A glutamate set among hydrophobic strand residues, with an arginine close by, was the most distinctive feature of this site. The target was a Sphingomonadales ribosome-associated heat shock protein implicated in recycling the 50S subunit, and the binder was a 122-residue nanobody.

Target sequence: MRLDRLLVYLRLARTRSRACAFIEEGHIRLNGRHVRRAKEEIGIGDILVLPWGDGVRIIEILSLPDRRGPPGMARSHYRELDRSAQSAIAPNQTDD

Starting nanobody: QVQLVESGGGSVQPGESLRLSCQASGRGVSILRTAWYRQAPGKQRELVARITISDITKYGDSAWGRFTISRDNTRNTVYLQMTSLNVEDTAVYYCNGEAYDERERYGWVSYWGRGTQVTVSS

Predicted structure:
Amino acid sequence: MRLDRLLVYLRLARTRSRACAFIEEGHIRLNGRHVRRAKEEIGIGDILVLPWGDGVRIIEILSLPDRRGPPGMARSHYRELDRSAQSAIAPNQTDD
Amino acid sequence: QVQLVESGGGSVQPGESLRLSCQASGRGVSILRTAWYRQAPGKQRELVARITISDITKYGDSAWGRFTISRDNTRNTVYLQMTSLNVEDTAVYYCNGEAYDERERYGWVSYWGRGTQVTVSS
Repeated sequence: MRLDRLLVYLRLARTRSRACAFIEEGHIRLNGRHVRRAKEEIGIGDILVLPWGDGVRIIEILSLPDRRGPPGMARSHYRELDRSAQSAIAPNQTDD
Repeated sequence: QVQLVESGGGSVQPGESLRLSCQASGRGVSILRTAWYRQAPGKQRELVARITISDITKYGDSAWGRFTISRDNTRNTVYLQMTSLNVEDTAVYYCNGEAYDERERYGWVSYWGRGTQVTVSS
């Protein structure tokens, strides 16, 4: 699925034109690499890092939307991942 | 800094099974994707299996139908269950973890274990 359409359908951009501008700034990461092309292909299990406010949002694509639905439907297609160690598979390290 | 430690490798006969483990340790980062890669002598490293923090899986062509990747968050471990092993599965198996760490210069960080040897021979 095209990244520009995905951002609109997930309600992460209001319009296709704004989605394209956001992508072309070159600050979005897909699975660790920077992307600049609005037609970039996105699939299930891909991880996006999006500039957002003073930081980033990290989202994993759980399913591909077929339309721009209501906000609850849009949020069902992705999982927001925690930027902190508290959600990692790594243990809370104490001196062992 | 995160450290990945593989275990469970060894020598087995064709048709047998092994379970590889990758245990993550360290502070300050979330591992978003964990993968098993393998490399046989003289060949390129290839993806065997990958699992995300939401348990979405992907398998390489050589692993499909025979191997299963899984997570156990209570043990901070990712497993690769390998069944129906054959000689072509002989390789060093590497654990790879990918994370976003806002404290790192580049943000996205990739961690690699040292590898564990799997040898399948009659």

Nothing was measured in the lab; structures and outcomes alike were computed. Numbering ran sequentially along each chain, not by an antibody scheme.

In the starting model, that glutamate, target Glu60, met the binder's CDR2. CDR3 lay over target Val49, Val56 and Ile58, while CDR1 and the framework contacted target Ile89.

After I56V+W108F, the predicted affinity for the target was far lower. Binder Ile56 had rested against target Ile44, Gly45 and Leu62, and binder Trp108 had covered target Asn31, Gly32, Ile47 and Val49. The variant could not be placed reliably. Both mutations shrank a packing side chain, but their effects could not be separated.

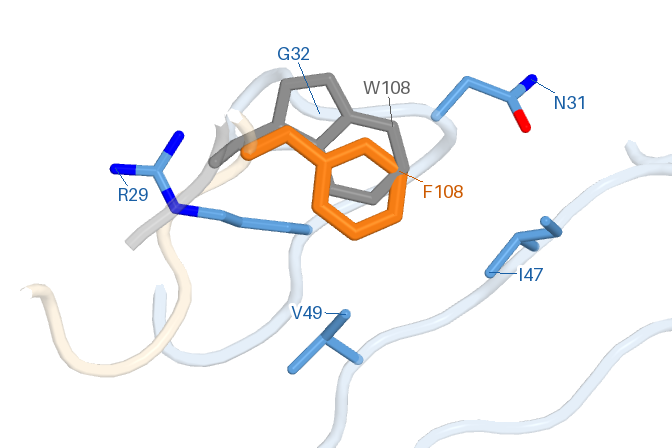
W108F, with the old side chain gray, the new one orange, and target Arg29, Asn31, Gly32, Ile47 and Val49 blue. Each close-up shows one of several predicted models, with close polar atoms joined by dashes; the discussion ignores those that don't recur across predictions.

Swapped into the starting design, V29W+Y106W left predicted binding about the same and was not kept. Binder position 29 only grazed the target with either side chain, and binder Trp106 lacked the tyrosine's backbone hydrogen bond to target Arg29. Neither indole found a steady packing partner.

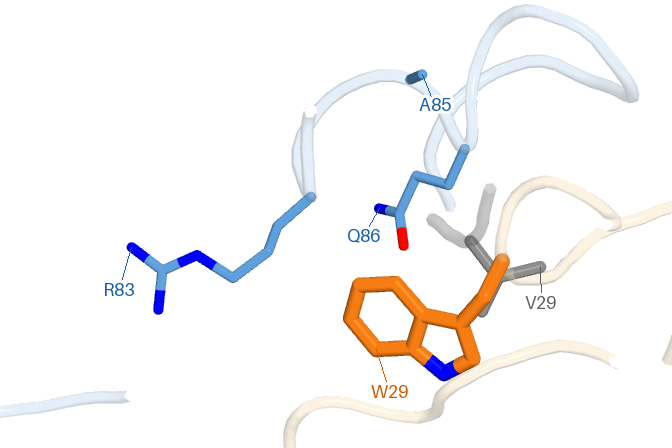
V29W beside target Arg83, Ala85 and Gln86.

I31M was strongly unfavorable for predicted binding. Ile31, in CDR1, had leaned on target Ile89, and with methionine no dependable binding mode emerged. The longer side chain may have fitted poorly against this target loop.

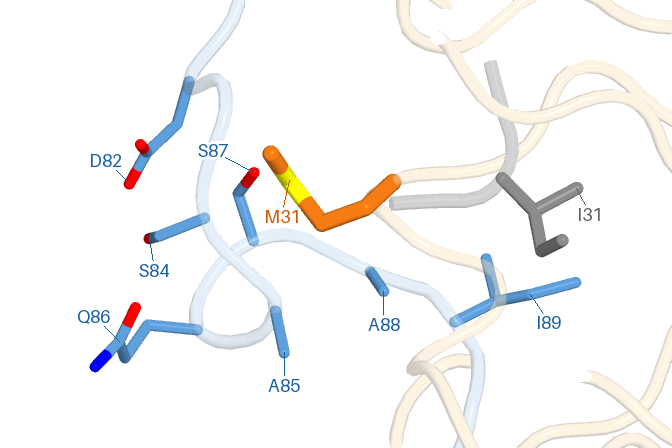
I31M laid onto the earlier design's pose, near target Ala85, Ala88 and Ile89.

Y106G was a predicted improvement on the starting design and became the best design so far. This CDR3 position kept its backbone hydrogen bond to target Arg29. The ring was apparently dispensable, and glycine may have let the loop settle more easily.

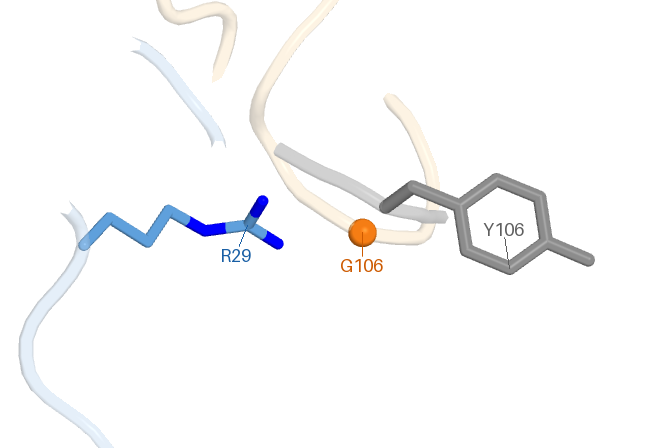
Y106G beside target Arg29.

With I53P added, the computed affinity rose, and the mutation was carried forward. Pro53, in CDR2, still lay against target Leu81 and recovered a backbone hydrogen bond to target Arg79 that had lapsed after Y106G. Proline may have stiffened the loop in a useful shape. The pose shifted, bringing binder Leu32 onto target Ile58 and binder Val78 onto target Ile89, and giving binder Ser54 a backbone hydrogen bond to target Glu60. Binder Thr52 and Trp108 lost their packing against target Glu60 and Ile47, respectively.

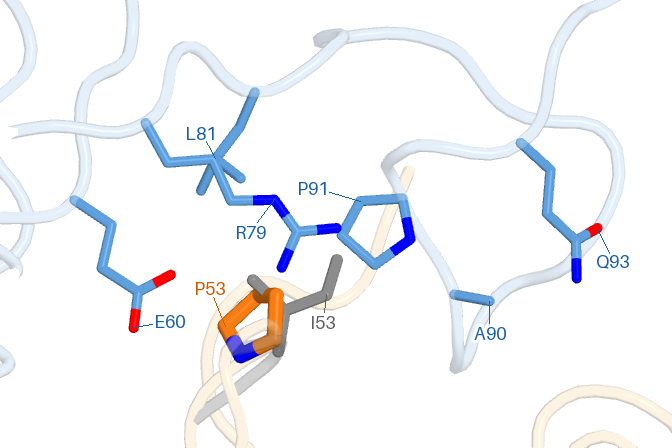
I53P with target Glu60, Arg79, Leu81 and Pro91.

Against the best design so far, V29I was predicted to be about an equally good binder, and valine stayed. Both side chains merely brushed the target loop around Arg83, so an extra carbon probably had little to bury itself against.

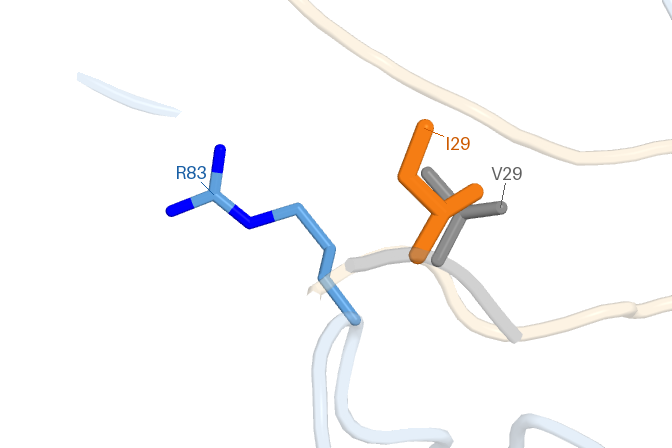
V29I beside target Arg83.

After S30G+L32E, the modelled affinity was much lower, and the binder's placement became uncertain. In CDR1, Ser30 had hydrogen-bonded to the backbone of target Asp82, and binder Leu32 had nestled against target Ile58 and Leu81. Losing the hydroxyl, putting a charge on that hydrophobic surface, or both could have been responsible.

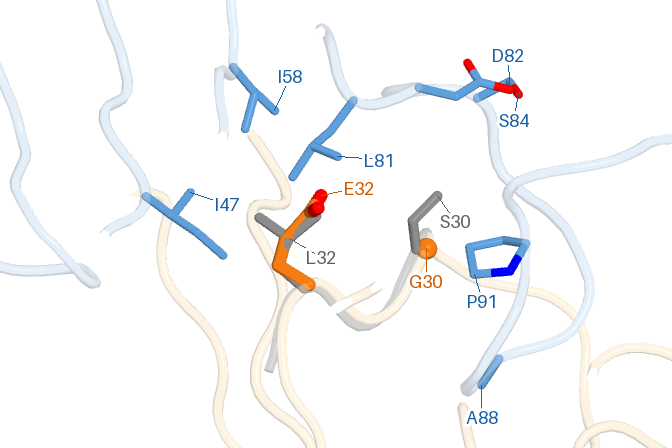
S30G+L32E with target Ile47, Ile58, Leu81 and Asp82.

Introduced into the best design so far, Y100E severely impaired predicted binding. Tyr100, in CDR3, had spanned target Val49, Val56 and Ile58, of which glutamate retained only Ile58. It formed a salt bridge to target Arg83, but binder Glu102 lost its own. Binder Glu104 now paired with target Arg29 and binder Arg105 reached target Val56, yet these gains apparently could not replace a ring over the hydrophobic patch.

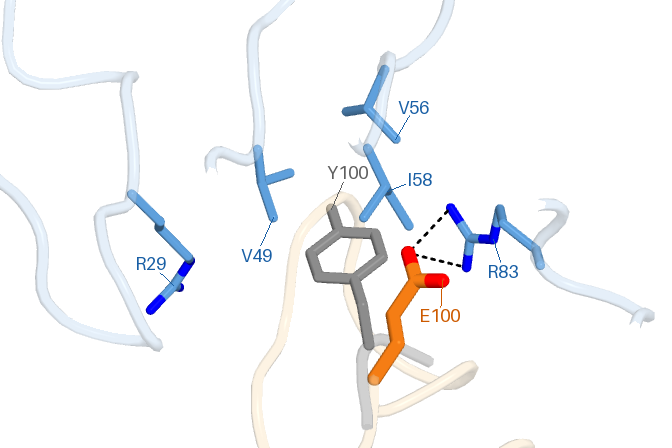
Y100E with target Val49, Val56, Ile58 and Arg83.

S54D+G106S was computed to be very unfavorable for binding. Binder Ser54 had hydrogen-bonded to target Glu60 and Arg79. Aspartate made a salt bridge with the arginine but sat close to the like-charged glutamate, and binder Pro53 lost its backbone bond to that arginine. Binder Ser106 preserved the bond to target Arg29, so repulsion at position 54 seemed the likelier cause, although it was not isolated.

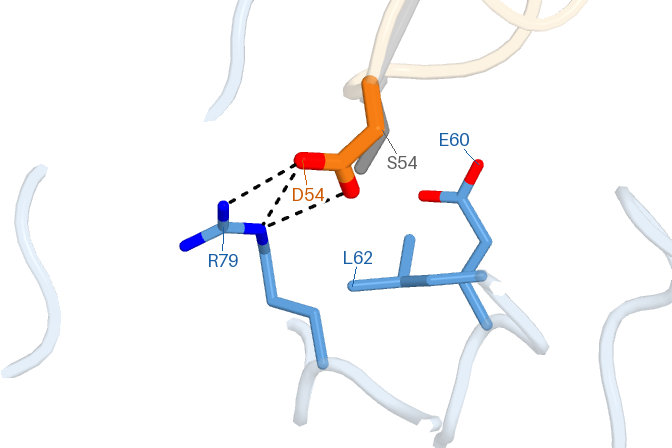
S54D with target Glu60, Leu62 and Arg79.

P53V+Y100M was a large predicted regression from the best design so far. Binder Val53 kept proline's contacts and added target Ser87 and Ala88, while binder Met100 held target Val49 and Ile58 but missed Val56. Among other rearrangements, binder Leu32 left target Ile58, and binder Trp108 traded target Val49 for Ile47. The loss of loop rigidity or of the aromatic face may have outweighed the new contacts.

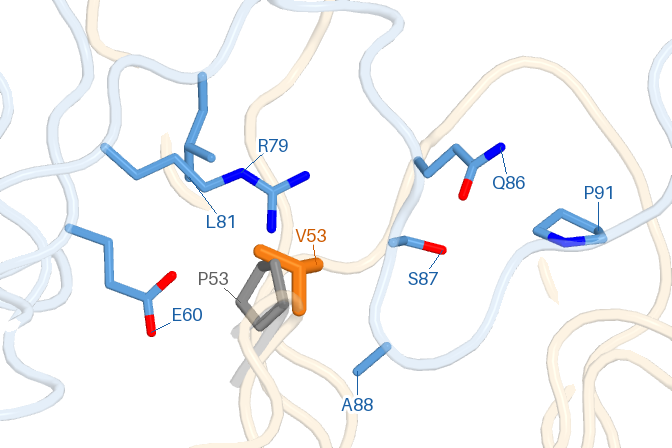
P53V with target Arg79, Leu81, Ser87 and Ala88.

When the binder was modified by P53Q+W108S, its expected affinity fell sharply, and the model gave no trustworthy placement. The pair removed both the proline against target Leu81 and the indole over target Asn31, Gly32 and Val49. Polar replacements probably suited these packing roles poorly, though neither could be blamed alone.

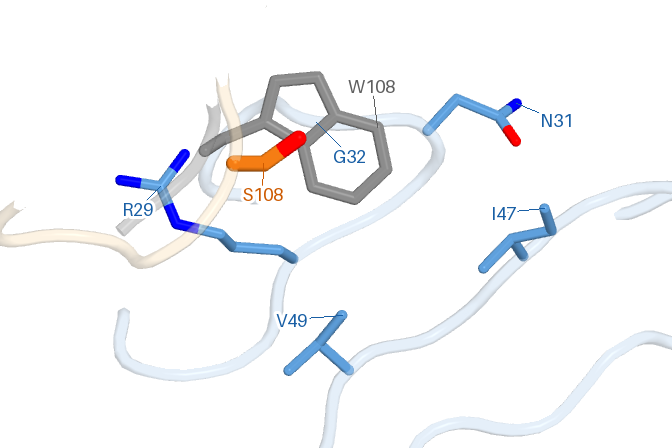
W108S with target Asn31, Gly32, Ile47 and Val49.

Compared with the best design so far, W108T was predicted to be a far weaker binder. Threonine touched target Gly32 and hydrogen-bonded to its backbone but no longer reached target Asn31 or Val49, and binder Leu32 slipped off target Leu81. This single mutation suggested that the breadth of the indole was worth more than a new hydrogen bond.

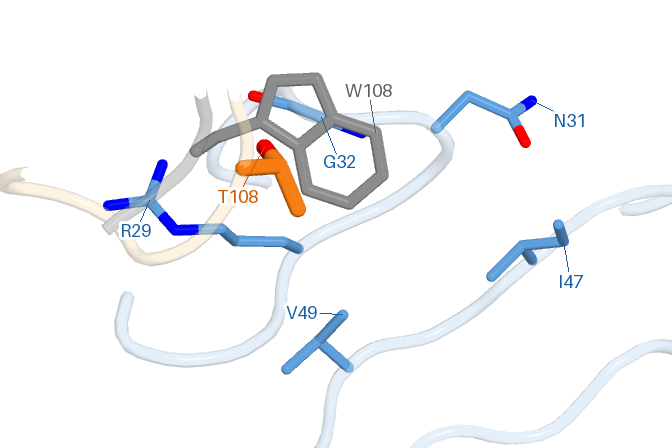
W108T with target Asn31, Gly32, Ile47 and Val49.

After T34N, the predicted affinity was essentially the same, and threonine was retained. Either CDR1 side chain only skimmed target Ile89, which suggested a peripheral position. Binder Trp108 picked up target Ile47, while binder Ile31 lost a main-chain hydrogen bond with target Ala88.

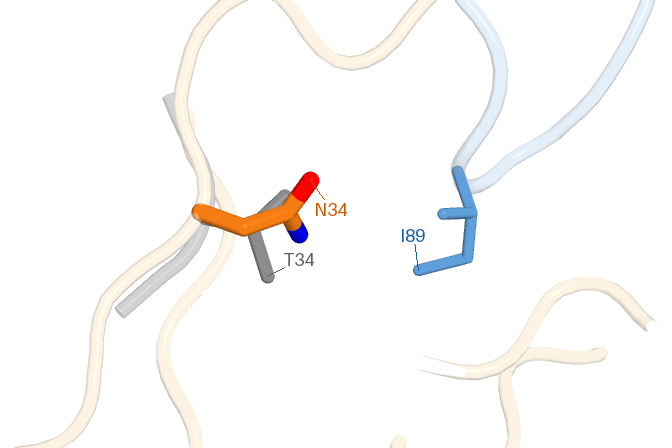
T34N beside target Ile89.

Swapped into the best design so far, R33T+Y100W boosted predicted binding, and both mutations were kept. Binder Trp100 covered target Val49, Val56 and Ile58, as tyrosine had, and extended to target Arg83. Binder Thr33 stayed on target Ile47 but released target Asn31, while binder Arg50 gained hydrogen bonds to that asparagine and the backbone of target Gly45. Binder Trp108 again gained target Ile47, and binder Ile31 again lost its main-chain bond. The larger ring, the room left by the departing arginine, or both may have helped.

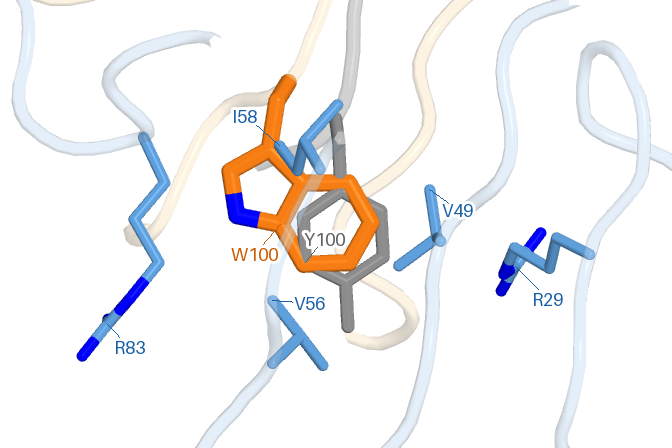
Y100W with target Val49, Val56, Ile58 and Arg83.

R27Y+T52D was highly unfavorable for modelled binding and left the pose unresolved. Binder Arg27 had made no lasting contact, whereas binder Thr52 had touched target Gly45 and hydrogen-bonded to target Glu60. A carboxylate facing that glutamate was again the natural suspect, though an effect of R27Y could not be excluded.

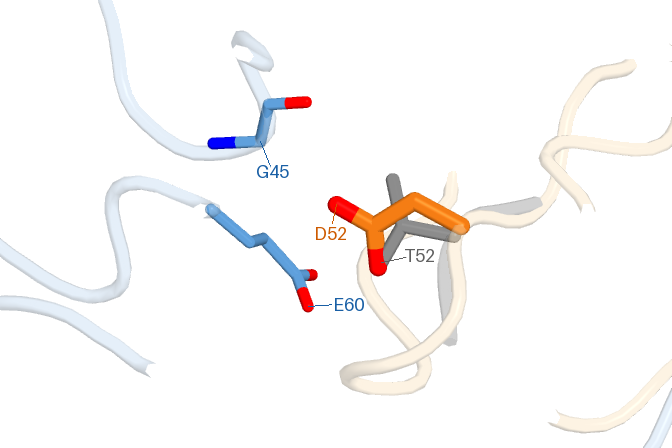
T52D laid onto the earlier design's pose, with target Gly45 and Glu60.

R50Y+I56G marked a steep predicted decline from the best design so far, with no convincing docking. It removed both the arginine that bonded to target Asn31 and Gly45 and the isoleucine lying over target Ile44, Gly45 and Leu62. Either loss could have undermined this side of CDR2.

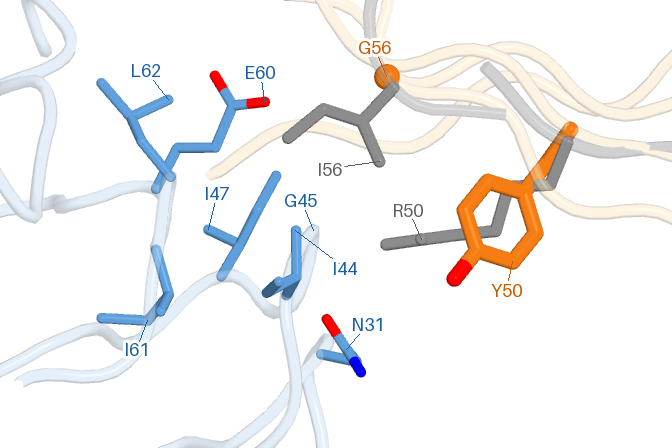
R50Y+I56G laid onto the earlier design's pose, with target Asn31, Ile44, Gly45 and Leu62.

With I31A+L32Q, the computed affinity held roughly steady, and the pair was not adopted. Binder Ile31 and Leu32 had sat against target Ala88 and Ile58, respectively. In a shifted pose, the alanine scarcely reached target Ala85 and the glutamine had no stable partner. The contacts did not explain why these losses cost so little.

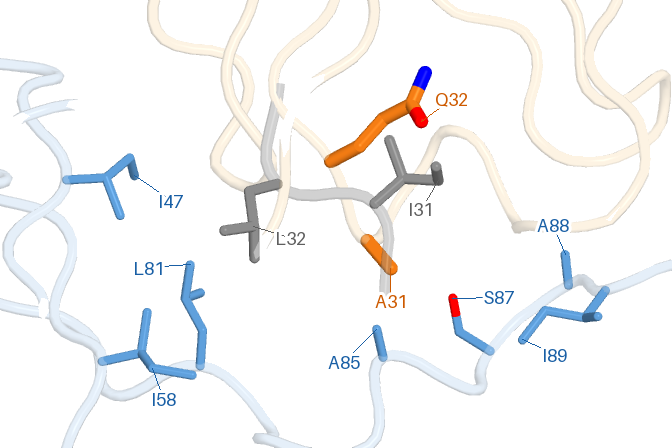
I31A+L32Q with target Ile58, Leu81, Ala85 and Ala88.

The best design overall carried R33T+I53P+Y100W+Y106G. It was predicted to bind far better than the start, with moderate confidence in the modelled interface.

Final nanobody: QVQLVESGGGSVQPGESLRLSCQASGRGVSILTTAWYRQAPGKQRELVARITPSDITKYGDSAWGRFTISRDNTRNTVYLQMTSLNVEDTAVYYCNGEAWDERERGGWVSYWGRGTQVTVSS

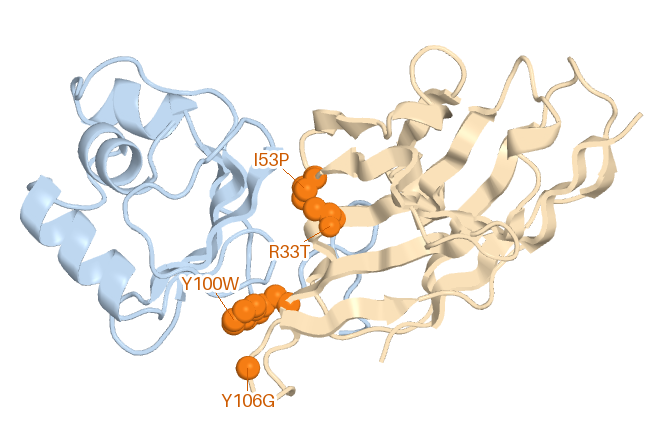
The final complex, with the target pale blue, the binder pale orange and the side chains that differ from the start as orange spheres.

Taken together, the predictions favored broad aromatics in CDR3: tryptophan at 100 over target Val49, Val56 and Ile58, and at 108 over target Asn31, Gly32, Ile47 and Val49. Binder position 106 bonded through its backbone and did best as glycine. In CDR2 they favored proline at 53 against target Leu81 and, on the evidence of paired mutations, neutral hydroxyls at 52 and 54 facing target Glu60, flanked by binder Arg50 and Ile56. Threonine at binder position 33 was favored only as part of a pair, as was the step from tyrosine to tryptophan at 100, while positions 29 and 34 mattered little. The changes to avoid in the binder were smaller, polar replacements for the two aromatics, methionine at 31 and, less certainly, an acid at 32 or anywhere beside target Glu60.